User: The target is the redox-sensing transcriptional repressor Rex, from the PVC group.

Target sequence: MNSNQEVIRRLSRYRNVMRKMKALGLVKVFSDNLADAIGVSPSLVRKDFSMFNLTGNKRGGYRIDELVTKLNVLLGKDRKQKIIIVGCGKLGQALMNHNGFPRVGIRVVAAFDSDPEVLDPEAPIPILHVKTIRDFIEENQIRVAALTVPEPAAQGMIDTLKKTCVKGVINFAPVSLKSSDDFLVHNMNIEQEIENLFYNIHFAETSLAKTGEK

Starting nanobody, numbered sequentially along the chain: DVQLVESGGGLVNPGGSLRLSCAASGRTFSSREMGWFRQAPGKEREFVVAISSDGRTLDAVSLEGRFTISRDNAKNTVYLQINSLRPEDTAVYYCASFSWGSIIKVLLGQGNAYWGQGTLVTVSS

Here is the predicted structure of the unmutated complex.
């Protein structure tokens, strides 16, 4: 499962690089060009492309427009991917206004909060009361949500979303939430990631200091 | 340390042809990706065409196949053949050298390249 996730992440990176190349006017690319751009080996690029039957030849390269079209289908980007934001605090509002989402085909279509003072149903991205979330999800076939609620509300919101057609959550709440077979949770706890980085640095430095014992 | 010297620019009539040369000195030419860029008055430098050490080529769609790059590794020289010249091709043409595979980073402004001083091509109107 983790190795499939890494392949999919690399396919997304290949796609993004090729879209930039297309914008610069290029019609084809070689595997070593892609490999260098994303920091992998050319053989890994060819292995990934072979795994997904992405056509090209070693002498003539890969046609960018054909590959982007095939990658769009493989990655579900042949149409815009809609998300909602649950929680309209500072982080939720920053995500609503994030310019990077449209560039990769992600559209925030609504946000939800329980606080009447932040609601704005007439905004370009409507901010709706959380009590309407189930109806909105079903009417708009929302499959992914970003969770930016406070920790006490996080599990209850997951339980609510599991009863809808939502299949995945990216969780920014300061609590780790569990995935299940049919409901994926991607935890993005910034504090924990920074703490983990400090631990990894400490262990690396301690391990290097002990390598000379033997 | 790579030094690049372009030559072959000049004044030409519309519909004419021109061959630019870029002589490289210094590092091993045969292992480097080479390319041509151009800069028209008042415009930003733009990509024209590139060739890898083993002869694979990349070109800009807008040039409609009128620009052909070739290389002679024995002479450490890359060439740009320009056919069917148009007034909009008037520009200073720059030769560039970059490490193997790095052209995408160079095009994105994230890579290092060695540049020549340029040679002026003027197509009369």

Reply: All structures and binding changes here come from computed predictions, not laboratory measurements.

User: The first mutant combines E33D and L58V. The binder's E33, in CDR1, has no stable target contact, while L58, in CDR2, rests against the target's K28 and F30. Could these swaps boost predicted binding?

Reply: No, they are predicted to reduce it, so the starting nanobody remains the working design. The mutant has no reliable pose. Valine may be too short to reach those target loop residues, though the two swaps cannot be separated.

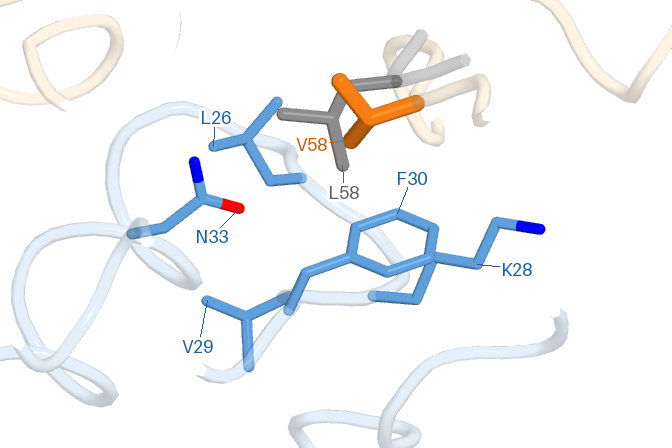
L58V beside target K28 and F30, with the old side chain gray, the new one orange and target residues blue. Here and below, any dashes link polar atoms that lie close in one sampled model; the text goes by what most predictions agree on, which may be fewer bonds.

User: True or false: L58A alone, at that same contact with target K28 and F30, would outperform the working design.

Reply: False, it is predicted to underperform, and its placement is uncertain. Alanine removes most of the side chain, suggesting that this spot needs hydrophobic bulk against the phenyl ring and the lysine's carbon chain.

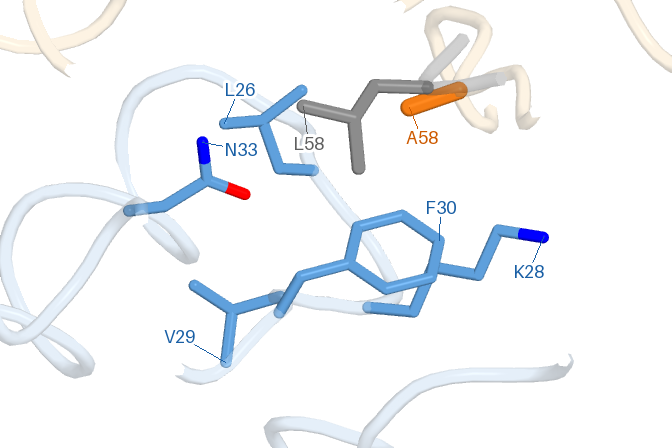
L58A laid onto the earlier pose, near target K28 and F30.

User: In CDR3, W100 packs against and hydrogen-bonds to target D32, and S102 grazes target D36. How should W100F with S102A rank against the working design?

Reply: Above it in predicted binding, so this becomes the working design. F100 still lies against D32, without the hydrogen bond, and A102 still grazes D36. The binder's K105 gains contact with target A37 but loses its salt bridge to D36. The smaller, less polar pair may help the loop settle, but the contacts do not clearly explain the gain.

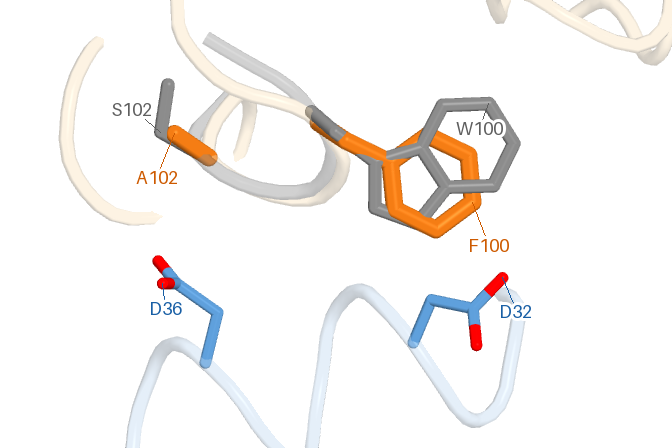
W100F and S102A with target D32 and D36.

User: The binder's I104, in CDR3, sits against the target's helical residues V17, M21, N33 and A37. Could I104Y boost predicted binding?

Reply: No, it is expected to weaken binding greatly, and no dependable pose emerges. With the loop as it stands, a long, rigid ring may not fit where the compact isoleucine sits.

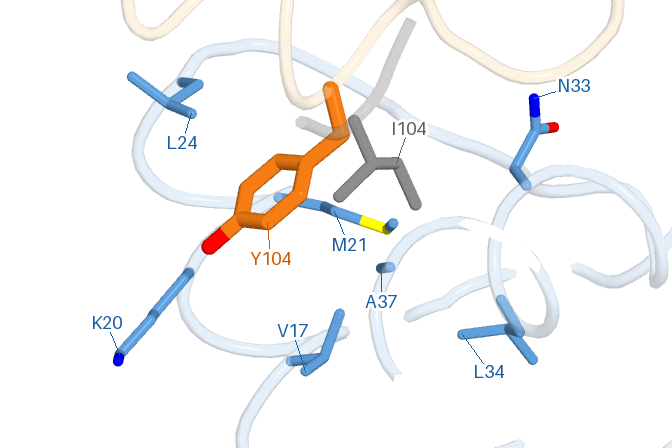
I104Y among target V17, M21, N33 and A37.

User: The backbone of binder G101 hydrogen-bonds to target N33, and I104 occupies that largely hydrophobic patch. True or false: G101Y with I104Q would outperform the working design.

Reply: False, it is expected to fall far short, with no convincing placement. Tyrosine could crowd the close backbone approach, and glutamine brings a polar amide to a greasy surface. Either could be responsible.

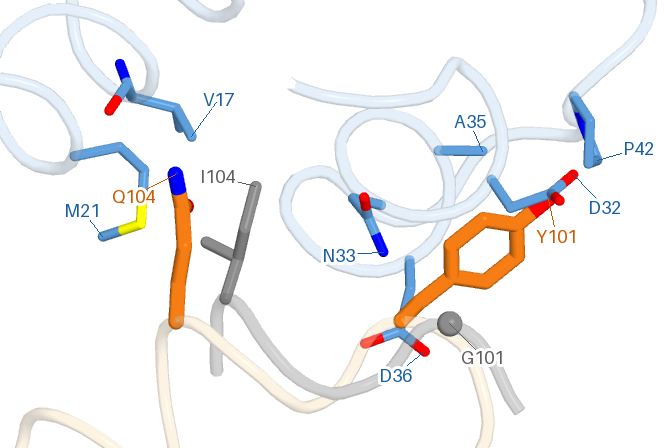
G101Y and I104Q laid onto the earlier pose, near target V17, M21, D32 and N33.

User: How should L58V with L108F rank? L58 contacts target K28 and F30, and L108, in CDR3, leans on target K20 and M21.

Reply: Far below the working design in predicted binding, and the pose is unresolved. Valine may again leave position 58 underfilled, while phenylalanine may be too bulky against the target helix.

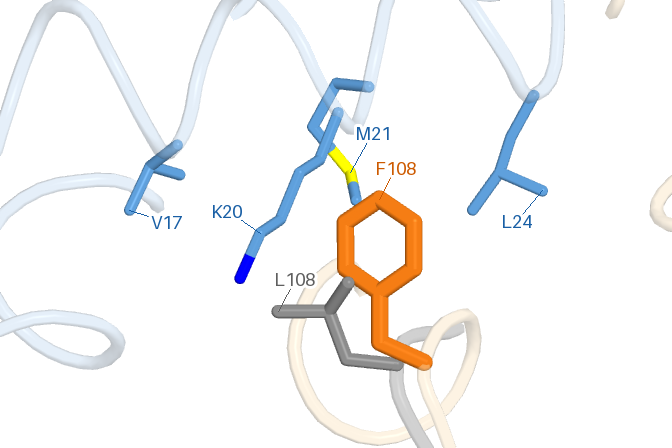
L108F laid onto the earlier pose, near target K20 and M21.

User: Could F100L with L108Y boost modelled binding? F100 lies against target D32, and L108 against target K20 and M21.

Reply: No, a large drop is predicted, and the binder cannot be placed with confidence. Both mutants with a ring at 108 fare poorly, hinting at limited room, but each has a second swap. Losing the flat ring at 100 could matter as much.

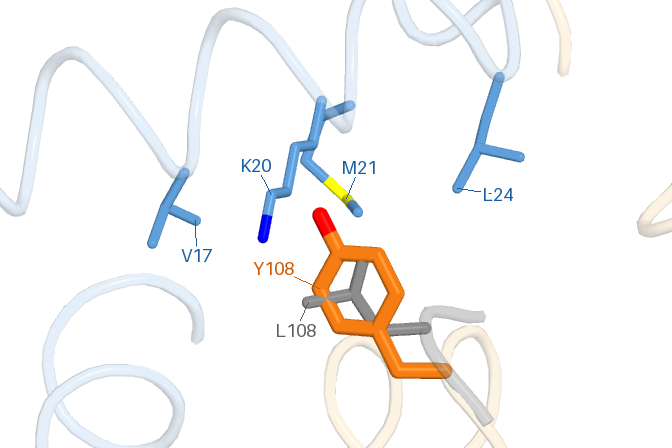
L108Y near target K20 and M21.

User: True or false: I104V, at the contact with target V17, M21, N33 and A37, would outperform the working design.

Reply: False, the two are predicted to roughly tie, so I104 stays. Valine keeps M21, N33 and A37 but no longer reaches V17, and binder K105 loses its hydrogen bond to the backbone of target D36. A smaller branched side chain apparently preserves enough of the packing.

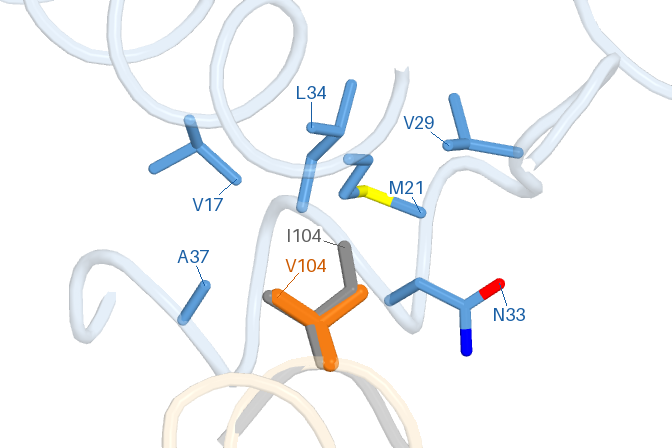
I104V with target V17, M21, N33 and A37.

User: In CDR2, T57 makes a backbone hydrogen bond to target K28, and L58 touches K28 and F30. How should T57I with L58I rank?

Reply: Above the working design in predicted binding, and both swaps carry forward. I57 only brushes K28 and F30, without the hydrogen bond. I58 packs against target L26 and F30, and binder I103 now meets target N33. Hydrophobic contact with this target loop may make up for the lost bond, though neither swap is isolated.

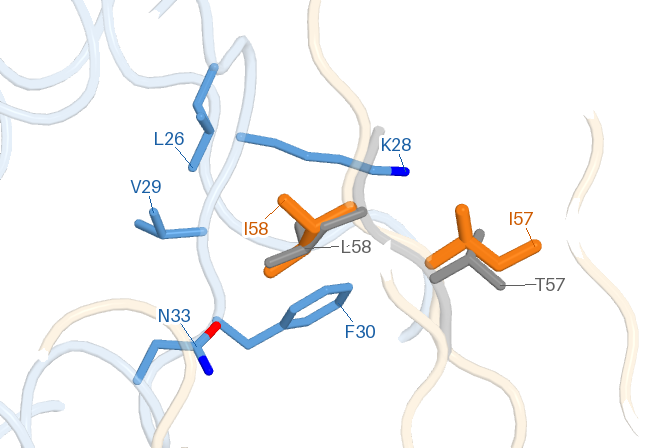
T57I and L58I beside target L26, K28 and F30.

User: I58 now rests on target L26 and F30. Could I58L boost predicted binding with I57 kept?

Reply: No, it is predicted to reduce binding. Leucine returns to K28 and F30, and binder I103 loses its contact with target N33. Isoleucine's branching seems to suit the present pose better, perhaps by reaching hydrophobic L26.

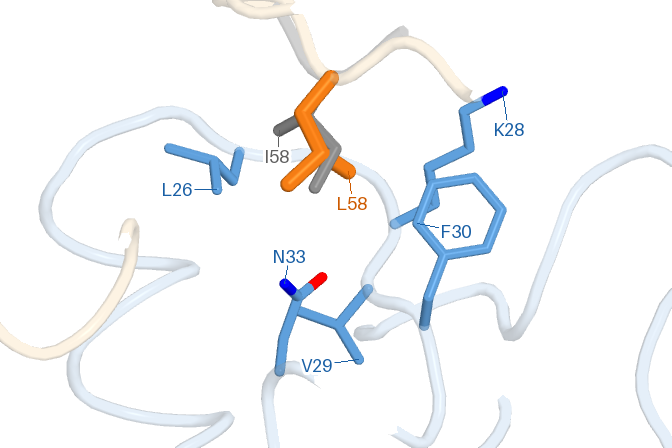
I58L beside target L26, K28 and F30.

User: I104 touches target V17, M21, N33 and A37. K105 packs against target D36 and A37 and hydrogen-bonds to the D36 backbone. True or false: I104Y with K105R would outperform the working design.

Reply: False, it is predicted to do far worse, without a trustworthy pose. Arginine keeps the positive charge, but two adjacent, larger side chains may be more than this loop conformation accommodates.

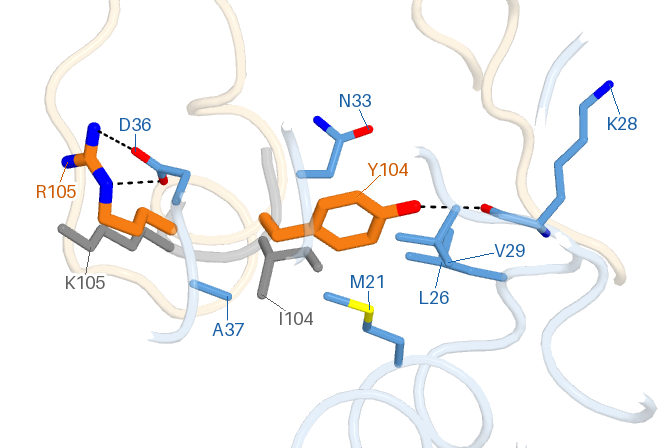
I104Y and K105R near target M21, N33, D36 and A37.

User: How should I57V with K105Y rank? I57 only skims target K28 and F30, while K105 engages target D36 and A37.

Reply: Far below the working design in modelled binding, with the placement in doubt. K105Y is the likelier cause, since it replaces a flexible, positive side chain beside an aspartate with a neutral ring, but I57V may contribute.

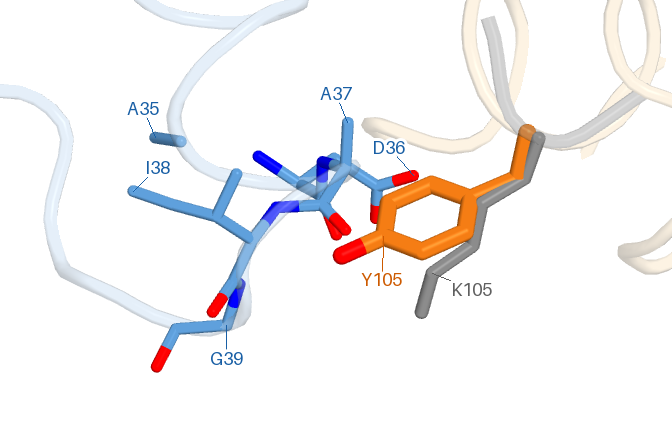
K105Y laid onto the earlier pose, near target D36 and A37.

User: G101 has its backbone hydrogen bond to target N33, and I104 contacts target V17, M21, N33 and A37. Could G101A with I104Y boost predicted binding?

Reply: Yes, it is expected to, making this the working design. A101 keeps the hydrogen bond and adds packing against target D32. Y104 leaves V17 and N33 to lie across target K20, M21, L24 and A37. Binder F100 moves from D32 to target F30 and gains a backbone hydrogen bond to N33. K105 trades its A37 contact for a salt bridge with D36, and I58 loses L26.

Tyrosine fares poorly in both mutants that retain G101, so the less flexible alanine may shape the loop to give the ring a new berth. That is an inference, since those mutants also differ elsewhere and G101A is not tested alone.

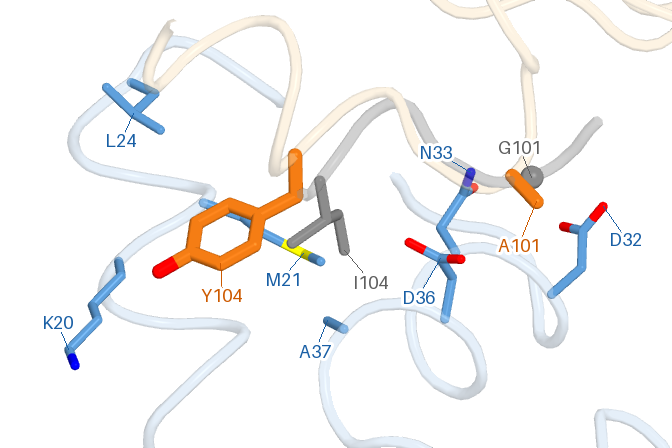
G101A and I104Y with target K20, M21, L24, D32, N33 and A37.

User: F100 now touches target F30 and bonds to N33 through its backbone, while Y104 covers target K20, M21, L24 and A37. True or false: F100L with Y104G would outperform the working design.

Reply: False, it is expected to bind far more weakly, and no clear pose is found. Glycine removes all side-chain packing at 104, and leucine gives up the aromatic pairing with F30. Both losses plausibly count.

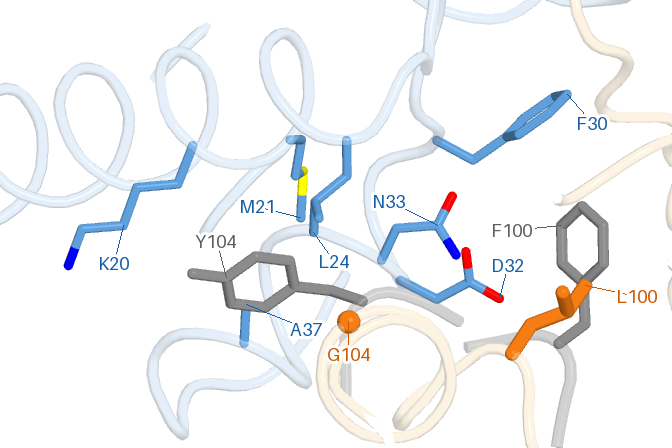
F100L and Y104G laid onto the earlier pose, near target M21, L24, F30 and A37.

User: I58 currently packs only against target F30. How should I58L rank in this setting?

Reply: Above the working design in predicted binding, so leucine is carried forward. It contacts both K28 and F30, and binder I103 picks up target L26, although K105 loses its hydrogen bond to the D36 backbone. The same swap is unfavorable before G101A and I104Y. With CDR3 rearranged, isoleucine no longer reaches L26, which may remove its advantage.

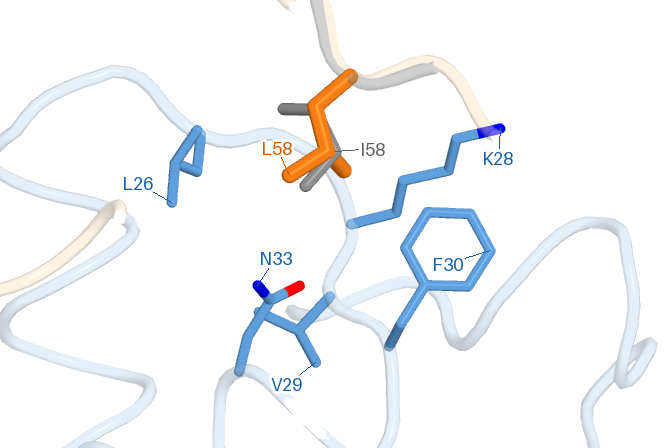
I58L with target L26, K28 and F30.

User: Neither binder E33 in CDR1 nor G111 in CDR3 has a lasting target contact. Could E33D with G111A boost modelled binding?

Reply: No, computed binding stays about level, and the working design stands. Both positions remain out of steady contact. Binder V61 gains packing on target G25 and K105 recovers its bond to the D36 backbone, without evident benefit. This also points toward L58V as the problem in the first mutant, though the background differs.

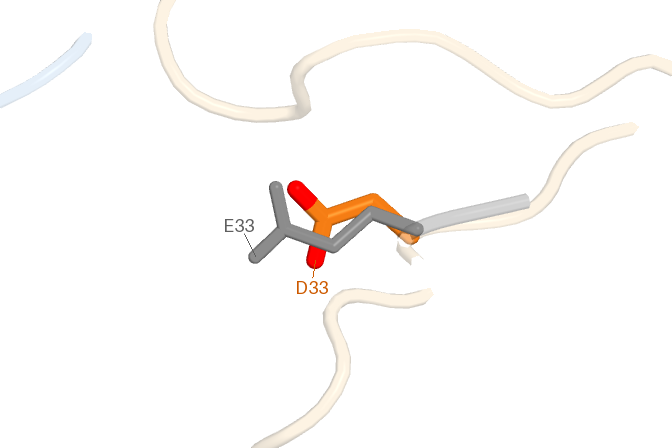
E33D, with no target residue close enough to be drawn.

User: Binder R32 in CDR1 and N112 in CDR3 also lack steady contacts. True or false: R32S with N112D would outperform the working design.

Reply: False, the prediction is about a tie, so neither is kept. The new residues do not engage the target either, which probably explains why the charge change matters little.

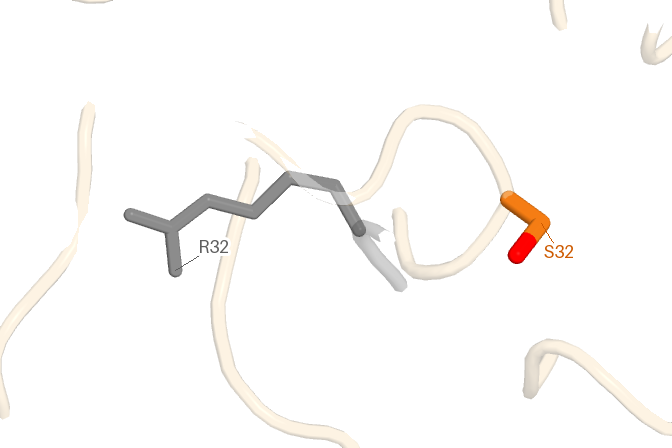
R32S, with the old binder laid onto the new pose and no target residue close enough to be drawn.

User: Binder M34, in CDR1, has no consistent target contact. How should M34I rank?

Reply: Below the working design in predicted binding. Isoleucine makes no steady contact either, so the interface offers no explanation. This position usually points into a nanobody's core, where a different shape might disturb support for the loops.

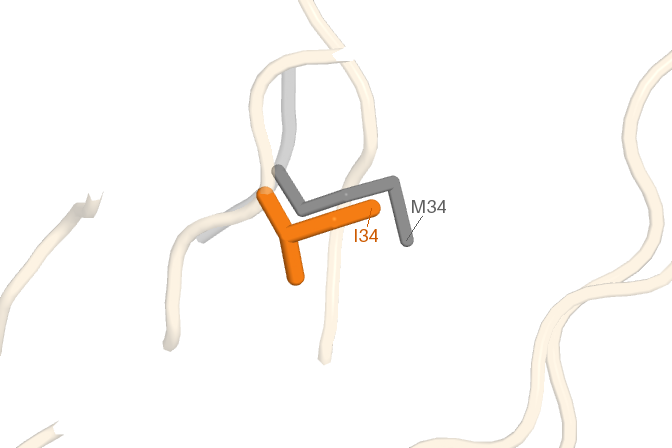
M34I, with no target residue close enough to be drawn.

User: Which design comes out best, and what does this target want?

Reply: The best carries T57I, W100F, G101A, S102A and I104Y, with leucine restored at 58. It is predicted to bind far better than the start, with a confidently modelled interface.

Final sequence: DVQLVESGGGLVNPGGSLRLSCAASGRTFSSREMGWFRQAPGKEREFVVAISSDGRILDAVSLEGRFTISRDNAKNTVYLQINSLRPEDTAVYYCASFSFAAIYKVLLGQGNAYWGQGTLVTVSS

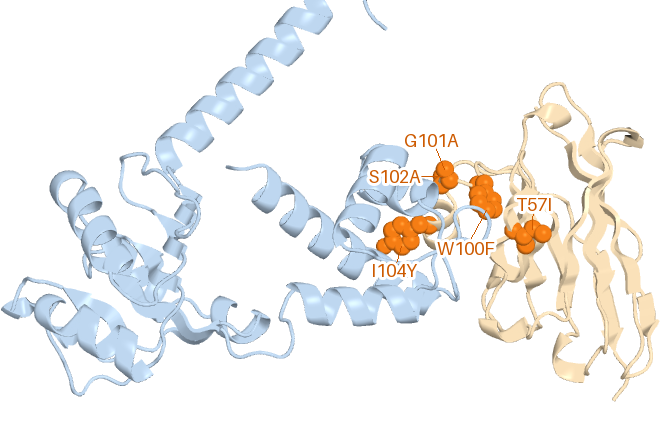
The final complex, with the target pale blue, the binder pale orange and side chains that differ from the start as orange spheres.

The predictions favor hydrophobic cover over the target's K20, M21, L24 and L26, supplied by binder F47, I103, Y104, L107 and L108. Tyrosine at 104 is favored only in company with A101; with G101, isoleucine or valine suits better. Target F30 is met by an aromatic ring at binder 100 and a full-sized aliphatic side chain at 58, with leucine preferred in the final setting.

Polar contacts border this packing. Binder R56 and K105 form salt bridges with target D32 and D36, the backbone at 100 and 101 bonds to target N33, and framework V61 bonds to target G25 backbone to backbone. Of these positions, 101 appears to want a small side chain and 105 a lysine, while R56 and V61 are untested.

The predictions argue against shortening 58 or making M34I. Less certainly, because the swaps come in pairs, they disfavor leucine at 100, glutamine or glycine at 104, arginine or tyrosine at 105, and rings at 101 or 108. Above all, they favor judging each swap alongside its neighbors, since the preferred residues at 58 and 104 change with the rest of the binder.